Reading a small helical binder, one swap at a time

Target, killer suppression protein HigA from Bacteria (possibly one domain of it): MDILYADRDLEDLCTDERRAKRELGPKGFKKLRARLADLEAAARVTDLVAGRPHPLKADRGGQFALDLDGACRLVFRSAVQPPPAALAGGIAWNQVTSIEIVYLGDYHD
Starting binder, a minibinder of 82 residues: ESPERLFRRYLREARELYFRYRAGKIDLEEYQAALRRAYRKALSEGFRSERLLKLFVILYMRPMGRAPTEEDFERFRRAVEQ

Folding the sequences together gives this model.
């Protein structure tokens, strides 16, 4: 899938190896690289396996998470906004083929 | 220079325009015009990609508050490929 970023700081954190290693540590960086590679290789969100892929609820409704190291998560949404709707309600994640990264870090802000 | 590296470079240009728009440094009209110019530059340099077009249209339509339609893709394509 193709990857957009919500802001420049987030793009730099995800794509600059030195910064990612510094801010996430060596384990967090290794996981970030693996998750980004999985995102690039997947045709759709529902193809993701590693990192306990799951939709978020409540105040992060419409977002999707992958686990990194510890409590660290990579959070994204559909690049197309509003996202594709499921017949049963909610988001049709099986129709999401491009994503926007919106958060990287411990989930509690 | 590989096709993947070229794709990433042109997409980075589009993302930078989006960030400037989000920061209020350019207005909607300036943003959309700059996106058209950035895609035309890629075409003039010999780079054609349906993958890149899709992402440019997604970014182009983001301020409009609705998902891009087939007509939106066709309109953007005509404007840049003239």
């Amino acid at each position: 899938m193709d990857i957009l970023y919500a802001d420049r700081d987030l793009e730099d954190l995800c794509t600059d190896e030195r910064r990612a290693k510094r801010e996430l540590g060596p384990k967090g960086f290794k996981k970030l690289r693996a998750r980004l590679a999985d995102l690039e290789a997947a045709a759709r969100v529902t193809d993701l396996v590693a990192g306990r892929p799951h939709p978020l609820k409540a105040d992060r409704g419409g977002q999707f998470a992958l686990d990194l190291d510890g409590a660290c998560r990579l959070v994204f949404r559909s690049a197309v906004q509003p996202p594709p709707a499921a017949l049963a309600g909610g988001i049709a994640w099986n129709q999401v083929t491009s994503i926007e990264i919106v958060y990287l870090g411990d989930y509690h802000d | 220079e590989s096709p993947e590296r070229l794709f990433r470079r042109y997409l980075r240009e589009a993302r930078e325009l989006y960030f400037r728009y989000r920061a209020g440094k350019i207005d909607l009209e300036e943003y959309q015009a700059a996106l058209r110019r950035a895609y035309r530059k890629a075409l003039s340099e010999g780079f054609r990609s349906e993958r890149l077009l899709k992402l440019f249209v997604i970014l182009y339509m983001r301020p409009m508050g609705r998902a891009p339609t087939e007509e939106d893709f066709e309109r953007f394509r005509r404007a840049v490929e003239q």

The binder grips the target with two of its helices, the first and the third, and with a short loop after the third. On the target, the site runs along a strand at Ile3, Leu4 and Tyr5, past the neighbouring loop residues Asp2, Ala6 and Asp7, and onto a helix carrying Arg8, Glu11 and Asp12. Glu40, Arg77, Glu100 and the loops around Ala79 to Pro82 and Thr97 to Ser98 complete it. The surface is mixed: greasy patches sit beside acidic residues and a few basic ones.

In the starting binder, Leu11, Arg15 and Phe19 on helix 1 and Leu55, Ile58 and Leu59 on helix 3 cover the greasy parts. Around them, Arg15 pairs with the target's Glu11, Glu16 with its Arg8, Arg51 with its Asp2 and Arg62 with its Glu100, while Lys54 hydrogen-bonds to its Thr97 and Ser98.

Structures and outcomes alike are computed, not measured, so any predicted effect on binding may be mistaken. Each variant below changes one residue of the template, the best design so far.

Q: Is tyrosine in place of Ala67 predicted to improve binding to the target? Ala67 sits in the binder's loop, with only slight contact to the target's Val80, Gln81 and Pro82.
A: No, it is predicted to make binding much worse, so the template stays. Tyr67 lies against the target's Val80 and Pro84, and the binder's Pro68 now meets Val80 too. But Arg15 and Phe19 both lose their contact with the target's Tyr5. Perhaps the bulky ring gains its place in the loop at helix 1's expense.

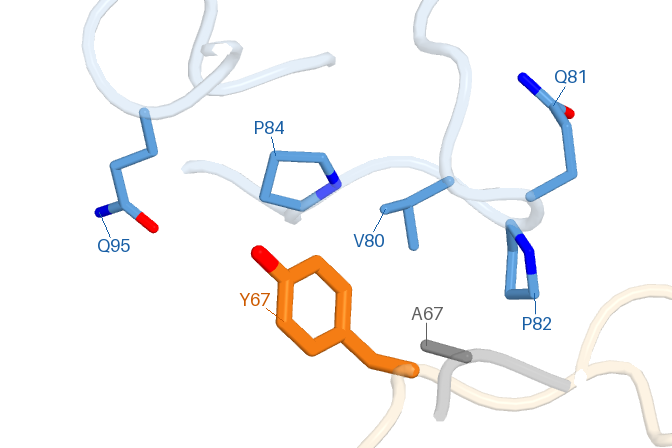
Close-up of tyrosine in place of Ala67, with the old side chain gray, the new one orange and the target's Val80, Gln81, Pro82, Pro84 and Gln95 blue. Only one of the repeated predictions is pictured each time, with dashes for its possible hydrogen bonds; only those that persist from model to model count as bonds in the text.

Q: Would you expect proline in place of Arg8 to loosen this binder's hold on the target? The binder's Arg8, on helix 1, comes only lightly near the target's Glu40.
A: Yes, it is predicted to loosen, and the template is unchanged. Pro8 has no lasting contact with the target. A likely reason is the lost positive charge, which suited the acidic Glu40.

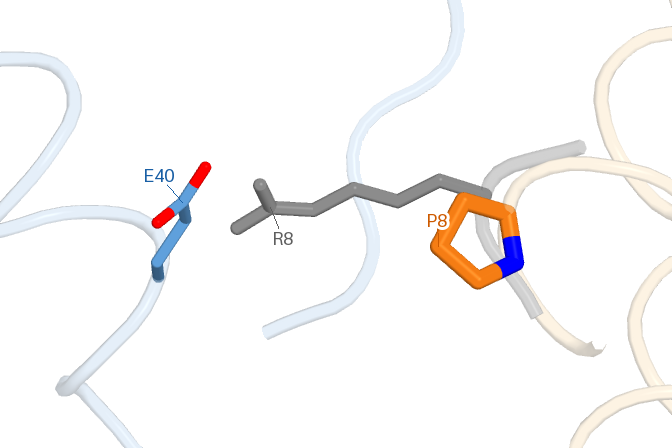
Close-up of proline in place of the binder's Arg8, with the target's Glu40.

Q: Would the variant with alanine in place of Pro68 be a stronger or a weaker candidate for binding the target? Pro68, in the loop, just grazes the target's Val80.
A: Weaker, by prediction, so the template carries on. Ala68 has no steady contact of its own. Elsewhere, Phe19 loses the target's Ala6, Lys54 its hydrogen bond to Ser98, and Arg62 its contact with Gln81. The smaller side chain may simply reach less, though the contacts don't show why the losses spread so far.

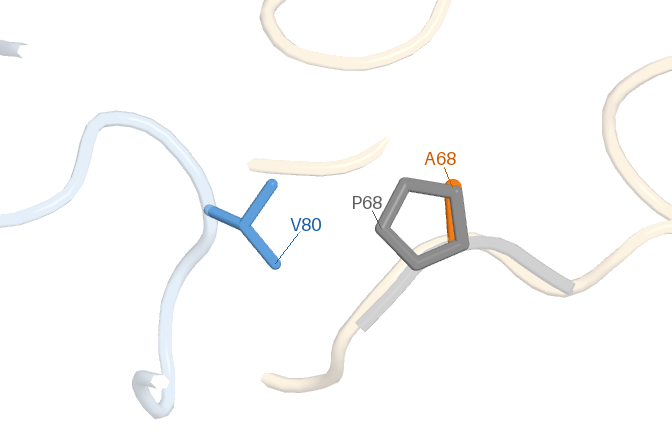
Close-up of alanine in place of Pro68, with the target's Val80.

Q: Does arginine in place of Phe7 give better predicted binding to the target? Phe7, near the start of helix 1, lightly touches the target's Asp2.
A: No, binding is predicted to get worse, and the template stays. Arg7 finds no steady partner, even with the acidic Asp2 nearby. Arg15 also loses the target's Leu4 and Phe19 its Tyr5, while Glu16 moves out of its awkward closeness to the target's Glu11. The opposite charge apparently doesn't make up for the lost aromatic ring.

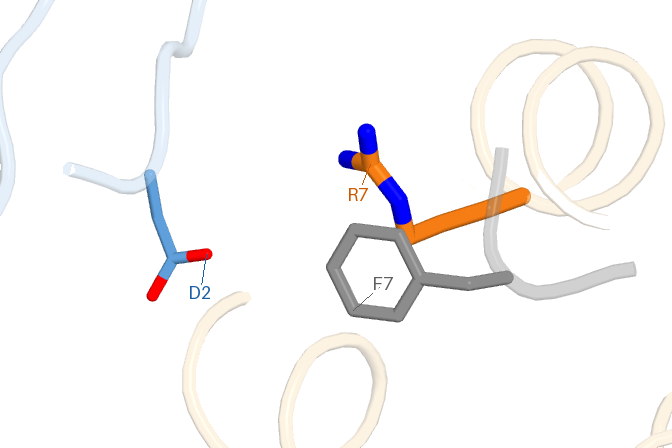
Close-up of arginine in place of Phe7, with the target's Asp2.

Q: Would you expect arginine in place of Phe19 to loosen the binder's hold? Phe19, on helix 1, lies over the target's Tyr5, Ala6, Asp7 and Arg8.
A: Yes, the hold is predicted to loosen, so the template is kept. Arg19 makes no steady contact. Arg15 loses the target's Leu4, and Glu16 loses its salt bridge with Arg8, along with its closeness to Glu11. Arg12 now crowds the target's Arg8, like charge against like, and a new salt bridge from Lys54 to Asp2 isn't enough to compensate. Probably a charged chain is a poor replacement for an aromatic ring here.

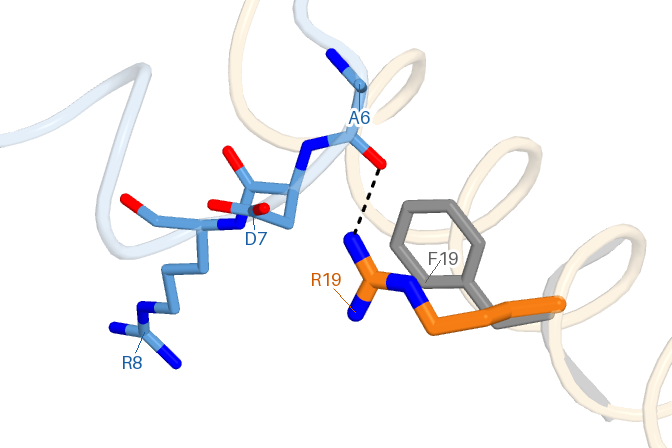
Close-up of arginine in place of Phe19, the old binder laid onto the new pose, with the target's Ala6, Asp7 and Arg8.

Q: Would the variant with serine in place of Gly65 be a stronger or a weaker candidate? Gly65, in the loop, is only marginally in touch with the target's Gln81 and Pro82.
A: Weaker, it is predicted, and the template doesn't change. Ser65 keeps the same marginal contacts, and nothing else shifts, so the contacts don't explain the result. One possibility is that the loop benefits from glycine's flexibility.

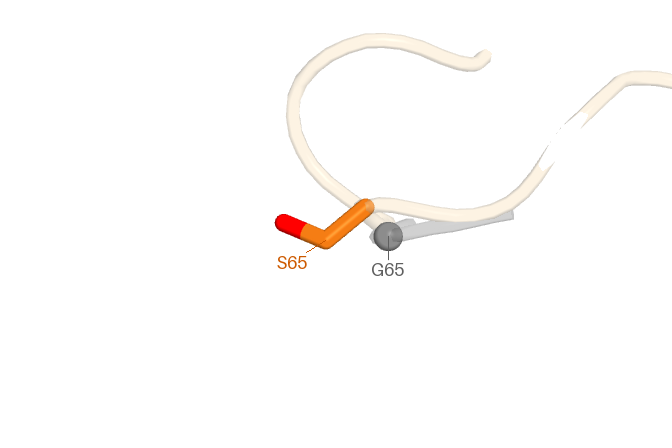
Close-up of serine in place of Gly65, where no target residue is close enough to be drawn.

Q: Is tyrosine in place of Arg22 predicted to improve binding? Arg22, towards the end of helix 1, has a faint contact with the target's Ala6.
A: No, it is predicted to make binding much worse; the template stands. Tyr22 has no steady contact. Arg12 gains a salt bridge with the target's Asp12, and Glu16 is no longer close to Glu11, yet Arg15 loses Leu4 and Phe19 loses Tyr5. Those two losses may contribute, but the contacts don't fully account for so large a drop.

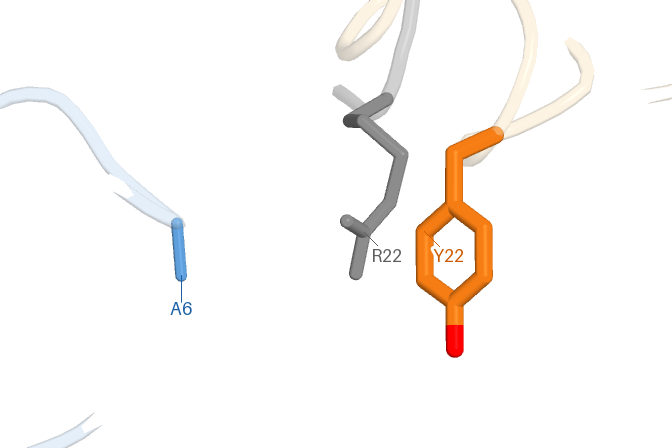
Close-up of tyrosine in place of Arg22, with the target's Ala6.

Q: Would you expect glutamine in place of Arg15 to loosen the hold? Arg15, mid-helix 1, touches the target's Leu4 and Tyr5 and forms a salt bridge with Glu11.
A: No, the prediction is that it tightens, and this variant becomes the new template. Gln15 still touches Leu4, and its side chain hydrogen-bonds to the backbone of the target's Tyr5. The salt bridge is gone, and Arg12 now sits near the like-charged Arg8 of the target. A neutral polar chain evidently can serve here, but the contacts alone don't explain why it should do better.

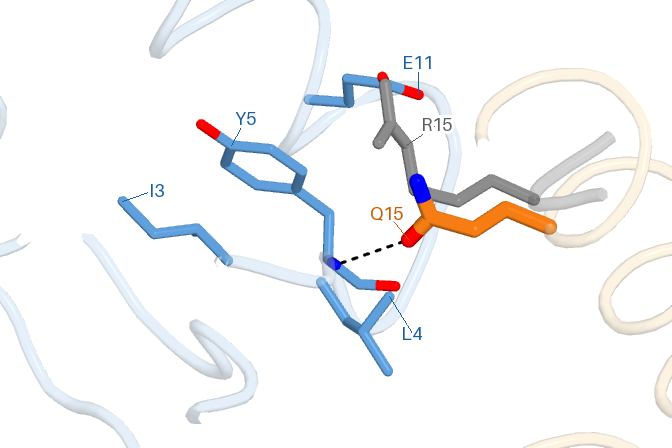
Close-up of glutamine in place of Arg15, with the target's Ile3, Leu4, Tyr5 and Glu11.

Q: Would tryptophan in place of Gln15 make a stronger or a weaker candidate? Gln15 is the residue just brought in, touching the target's Leu4 and bonding to the backbone of Tyr5.
A: Much weaker, by prediction, so the template keeps Gln15. Trp15 still hydrogen-bonds to Tyr5's backbone and lies against Tyr5 and Ala6, but it gives up Leu4. Phe19 loses the target's Tyr5 and Arg8, Leu59 loses Leu4, and Arg12 comes to rest on Arg8. The likely trouble is size: the large ring seems to displace its neighbours.

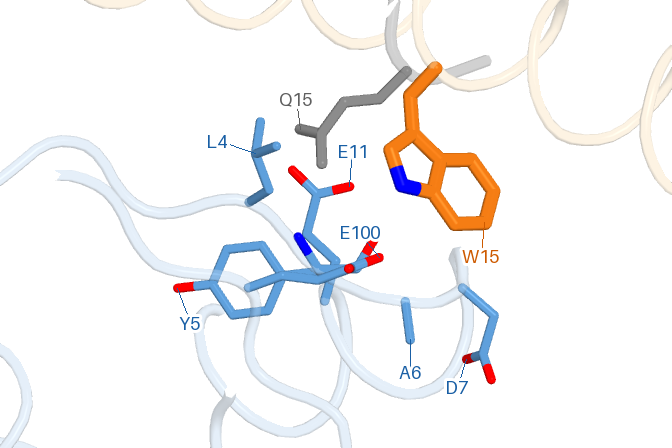
Close-up of tryptophan in place of Gln15, with the target's Leu4, Tyr5, Ala6, Asp7, Glu11 and Glu100.

Q: Does glutamine in place of Arg66 improve the predicted binding? Arg66, in the loop, only skims the target's Gln81 and Pro82.
A: No, it's predicted to be roughly neutral, and the template stays. Gln66 skims the same two residues, while the backbone of Ala67 gains a hydrogen bond with the backbone of Gln81. Arg66 has no acidic partner in the template, which may be why losing its charge costs little.

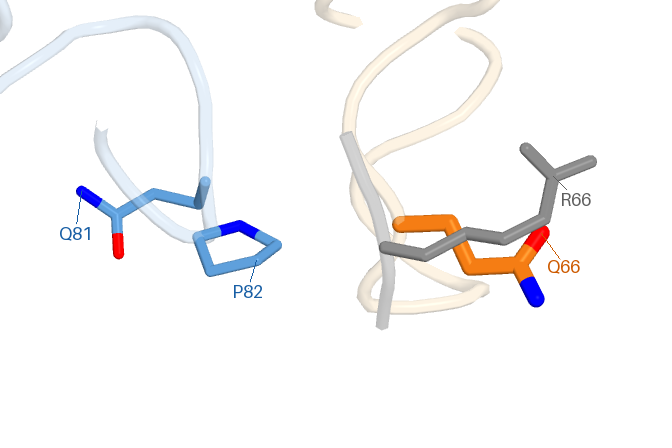
Close-up of glutamine in place of Arg66, with the target's Gln81 and Pro82.

Q: Would you expect tyrosine in place of Phe19 to loosen the binder's grip? Phe19 covers the target's Tyr5, Ala6, Asp7 and Arg8.
A: No, it is predicted to tighten, and this variant becomes the template. Tyr19 keeps all four contacts and adds Glu11, which it both touches and hydrogen-bonds. Arg12 also reaches Glu11, and Ala67's backbone bonds with that of Gln81. The likely gain is the hydroxyl, which gives the ring a polar partner without losing its cover.

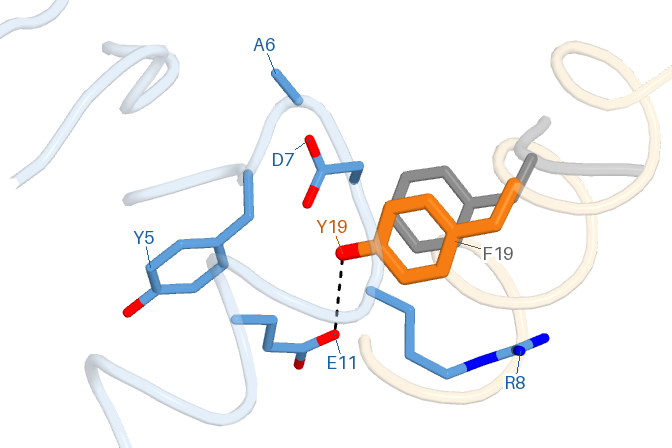
Close-up of tyrosine in place of Phe19, with the target's Tyr5, Ala6, Asp7, Arg8 and Glu11.

Q: Would the variant with histidine in place of Tyr19 be a stronger or a weaker candidate? Tyr19 now spans the target's Tyr5 to Arg8 and hydrogen-bonds to Glu11.
A: Much weaker, the prediction says, so Tyr19 stays in the template. His19 touches only Ala6, with a hydrogen bond from its side chain to that residue's backbone. Arg12 loses Glu11, Arg51 its contact with Asp2, and Leu59 its contact with Leu4. Histidine's smaller ring probably covers too little.

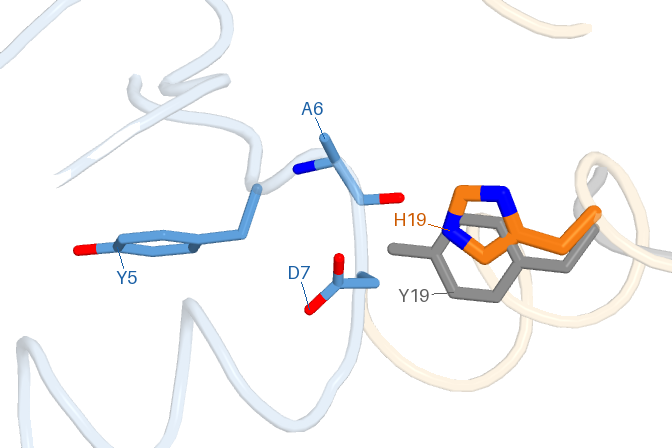
Close-up of histidine in place of Tyr19, the old binder laid onto the new pose, with the target's Tyr5, Ala6 and Asp7.

Q: Is tyrosine in place of Arg62 predicted to improve binding? Arg62, on helix 3, forms a salt bridge with the target's Glu100, hydrogen-bonds to the backbone of Ala79 and touches Gln81, despite sitting near the like-charged Arg77.
A: No, binding is predicted to be worse, and the template remains. Tyr62 has little more than a brush with Arg77. Tyr18 picks up a hydrogen bond to Glu100, and Arg22 one to the backbone of Ala6, though Arg22 also nears Arg77. A neutral tyrosine can't replace the salt bridge, which is the likely cost.

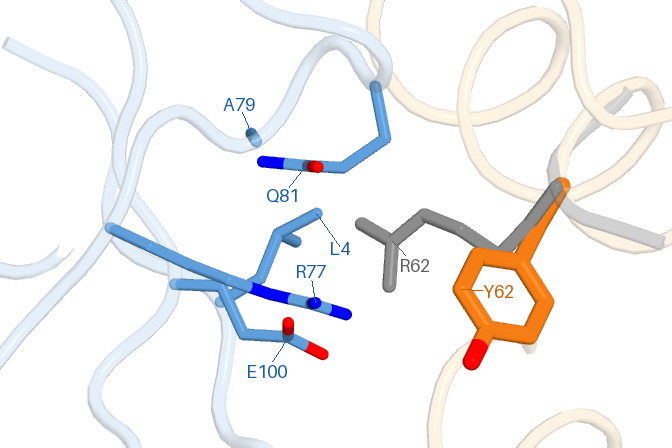
Close-up of tyrosine in place of Arg62, with the target's Leu4, Arg77, Ala79, Gln81 and Glu100.

Q: Would you expect aspartate in place of Glu16 to loosen the hold? Glu16, on helix 1, forms a salt bridge with the target's Arg8.
A: No, the hold is predicted to be about unchanged, and the template stays. Asp16 loses the salt bridge and sits near the like-charged Glu11, while Tyr19 gains a hydrogen bond to the backbone of Tyr5. The shorter acid may fall short of Arg8, with the new bond perhaps offsetting the loss.

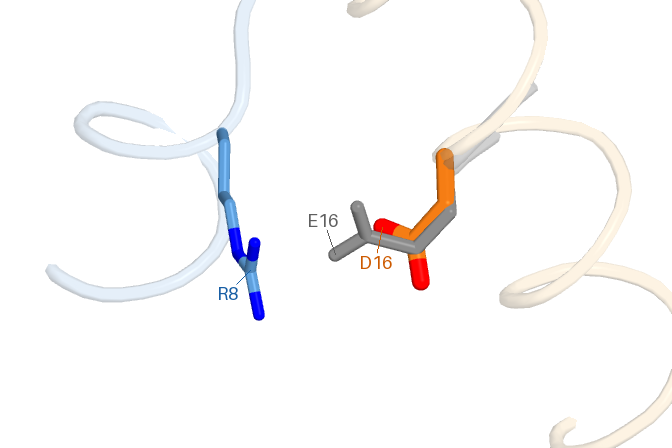
Close-up of aspartate in place of Glu16, with the target's Arg8.

Q: Would arginine in place of Glu16 make a stronger or a weaker candidate? The swap reverses the charge of the residue paired with the target's Arg8.
A: Neither; the two are predicted to be about equivalent, and the template is kept. Arg16 lies against Arg8, like charge to like, but forms a salt bridge with Glu11. Arg12 loses its contact with Glu11 and its salt bridge with Asp12. With acidic and basic residues side by side on the target, either charge may find a partner.

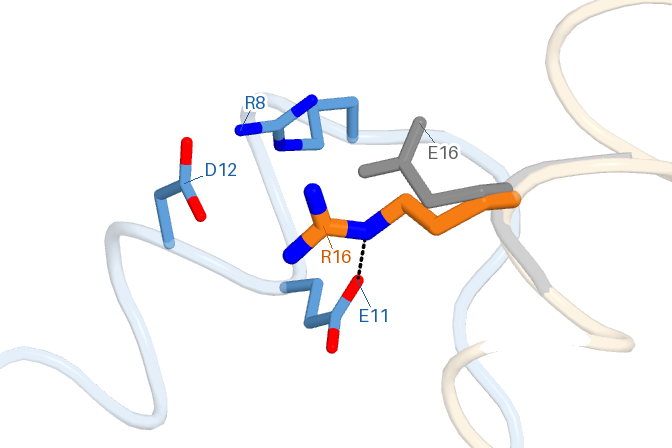
Close-up of arginine in place of Glu16, with the target's Arg8, Glu11 and Asp12.

Q: Does histidine in place of Leu59 give better predicted binding? Leu59, on helix 3, rests against the target's Leu4.
A: No, much worse, by prediction, so the template holds. His59 still touches Leu4, and Lys54 gains a salt bridge with Asp2. But Lys54 loses its hydrogen bond to Thr97, Arg62 its bond to Ala79's backbone, and Tyr19 its contact with Ala6. A polar ring is probably a poor match for a leucine.

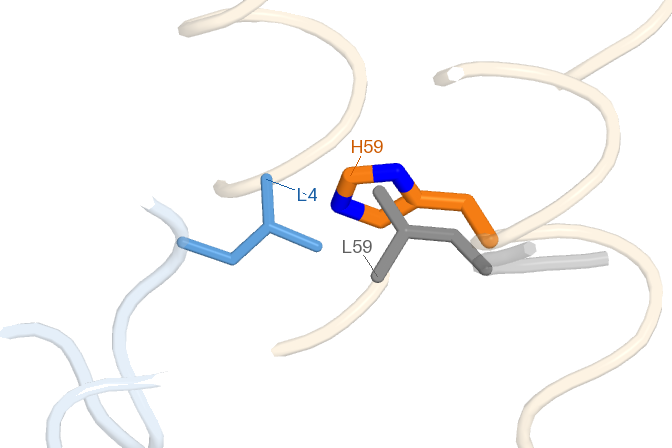
Close-up of histidine in place of Leu59, with the target's Leu4.

Q: Would you expect proline in place of Phe7 to loosen the hold? Phe7 touches the target's Asp2 only lightly.
A: Yes, it is predicted to loosen, and the template doesn't move. Pro7 makes no steady contact. The binder's Arg8 loses its salt bridge with Glu40, Arg12 its contact with Glu11, and Ala67 its backbone bond with Gln81. Proline tends to disturb helices, which may unsettle the neighbouring Arg8.

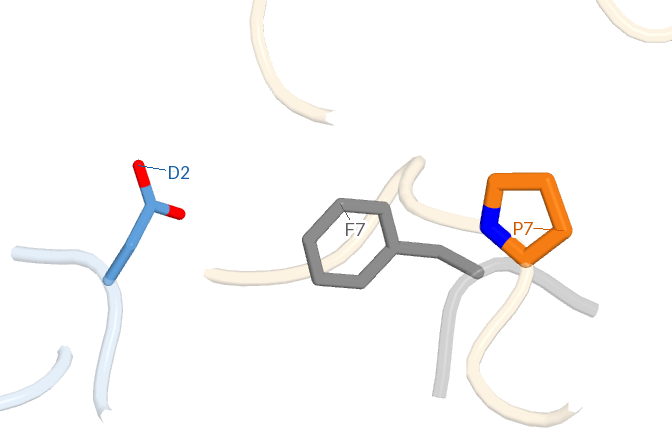
Close-up of proline in place of Phe7, with the target's Asp2.

Q: Would the variant with phenylalanine in place of Leu55 be a stronger or a weaker candidate? Leu55, on helix 3, touches the target's Asp2 and Leu4.
A: Much weaker, it is predicted, so the template stands. Phe55 keeps both contacts and adds Ser98, and Phe7 now meets Asp2. In exchange, Arg51 loses its contact with Asp2, Lys54 its hydrogen bond to Thr97, and Ile58 its contact with Ala79. The larger ring probably pushes helix 3 out of its best fit.

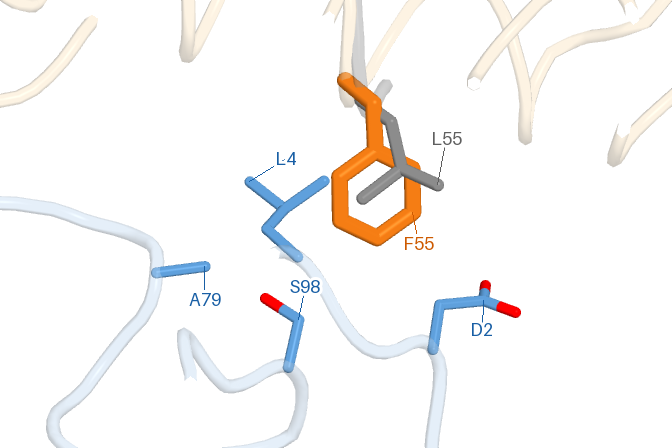
Close-up of phenylalanine in place of Leu55, with the target's Asp2, Leu4, Ala79 and Ser98.

The best design overall carries two swaps, glutamine in place of Arg15 and tyrosine in place of Phe19, and is predicted to bind far better than the starting binder.
Final binder: ESPERLFRRYLREAQELYYRYRAGKIDLEEYQAALRRAYRKALSEGFRSERLLKLFVILYMRPMGRAPTEEDFERFRRAVEQ

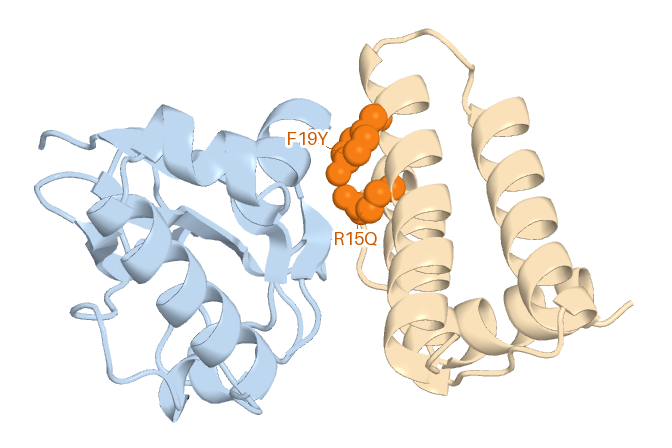
The whole final complex, with the target pale blue, the binder pale orange and the side chains that differ from the start as orange spheres.

What does this target want from a binder? The predictions favor a broad aromatic residue at position 19, with a hydroxyl that can reach the target's Glu11; arginine and histidine both do worse there. At 15 they favor a modest, neutral polar chain over arginine, and strongly disfavor tryptophan. Position 16 is forgiving: glutamate, aspartate and arginine come out about level.

On helix 3, keep leucine at 55 and 59, against the target's Leu4; a larger ring at 55 or a polar one at 59 is predicted to cost a lot. Keep arginine at 62 for Glu100. Leu11, Arg51, Lys54 and Ile58 also carry contacts, but no swap tests them.

Light contact doesn't mean a position is free to change. Phe7, Arg8 and Arg22 on helix 1, and Gly65, Ala67 and Pro68 in the loop, touch little, yet every swap tried there is predicted to hurt, for reasons the contacts only partly show. Arg66 alone among these edge positions tolerates its swap. The predictions advise against proline at 7 or 8, and against bulk at 67.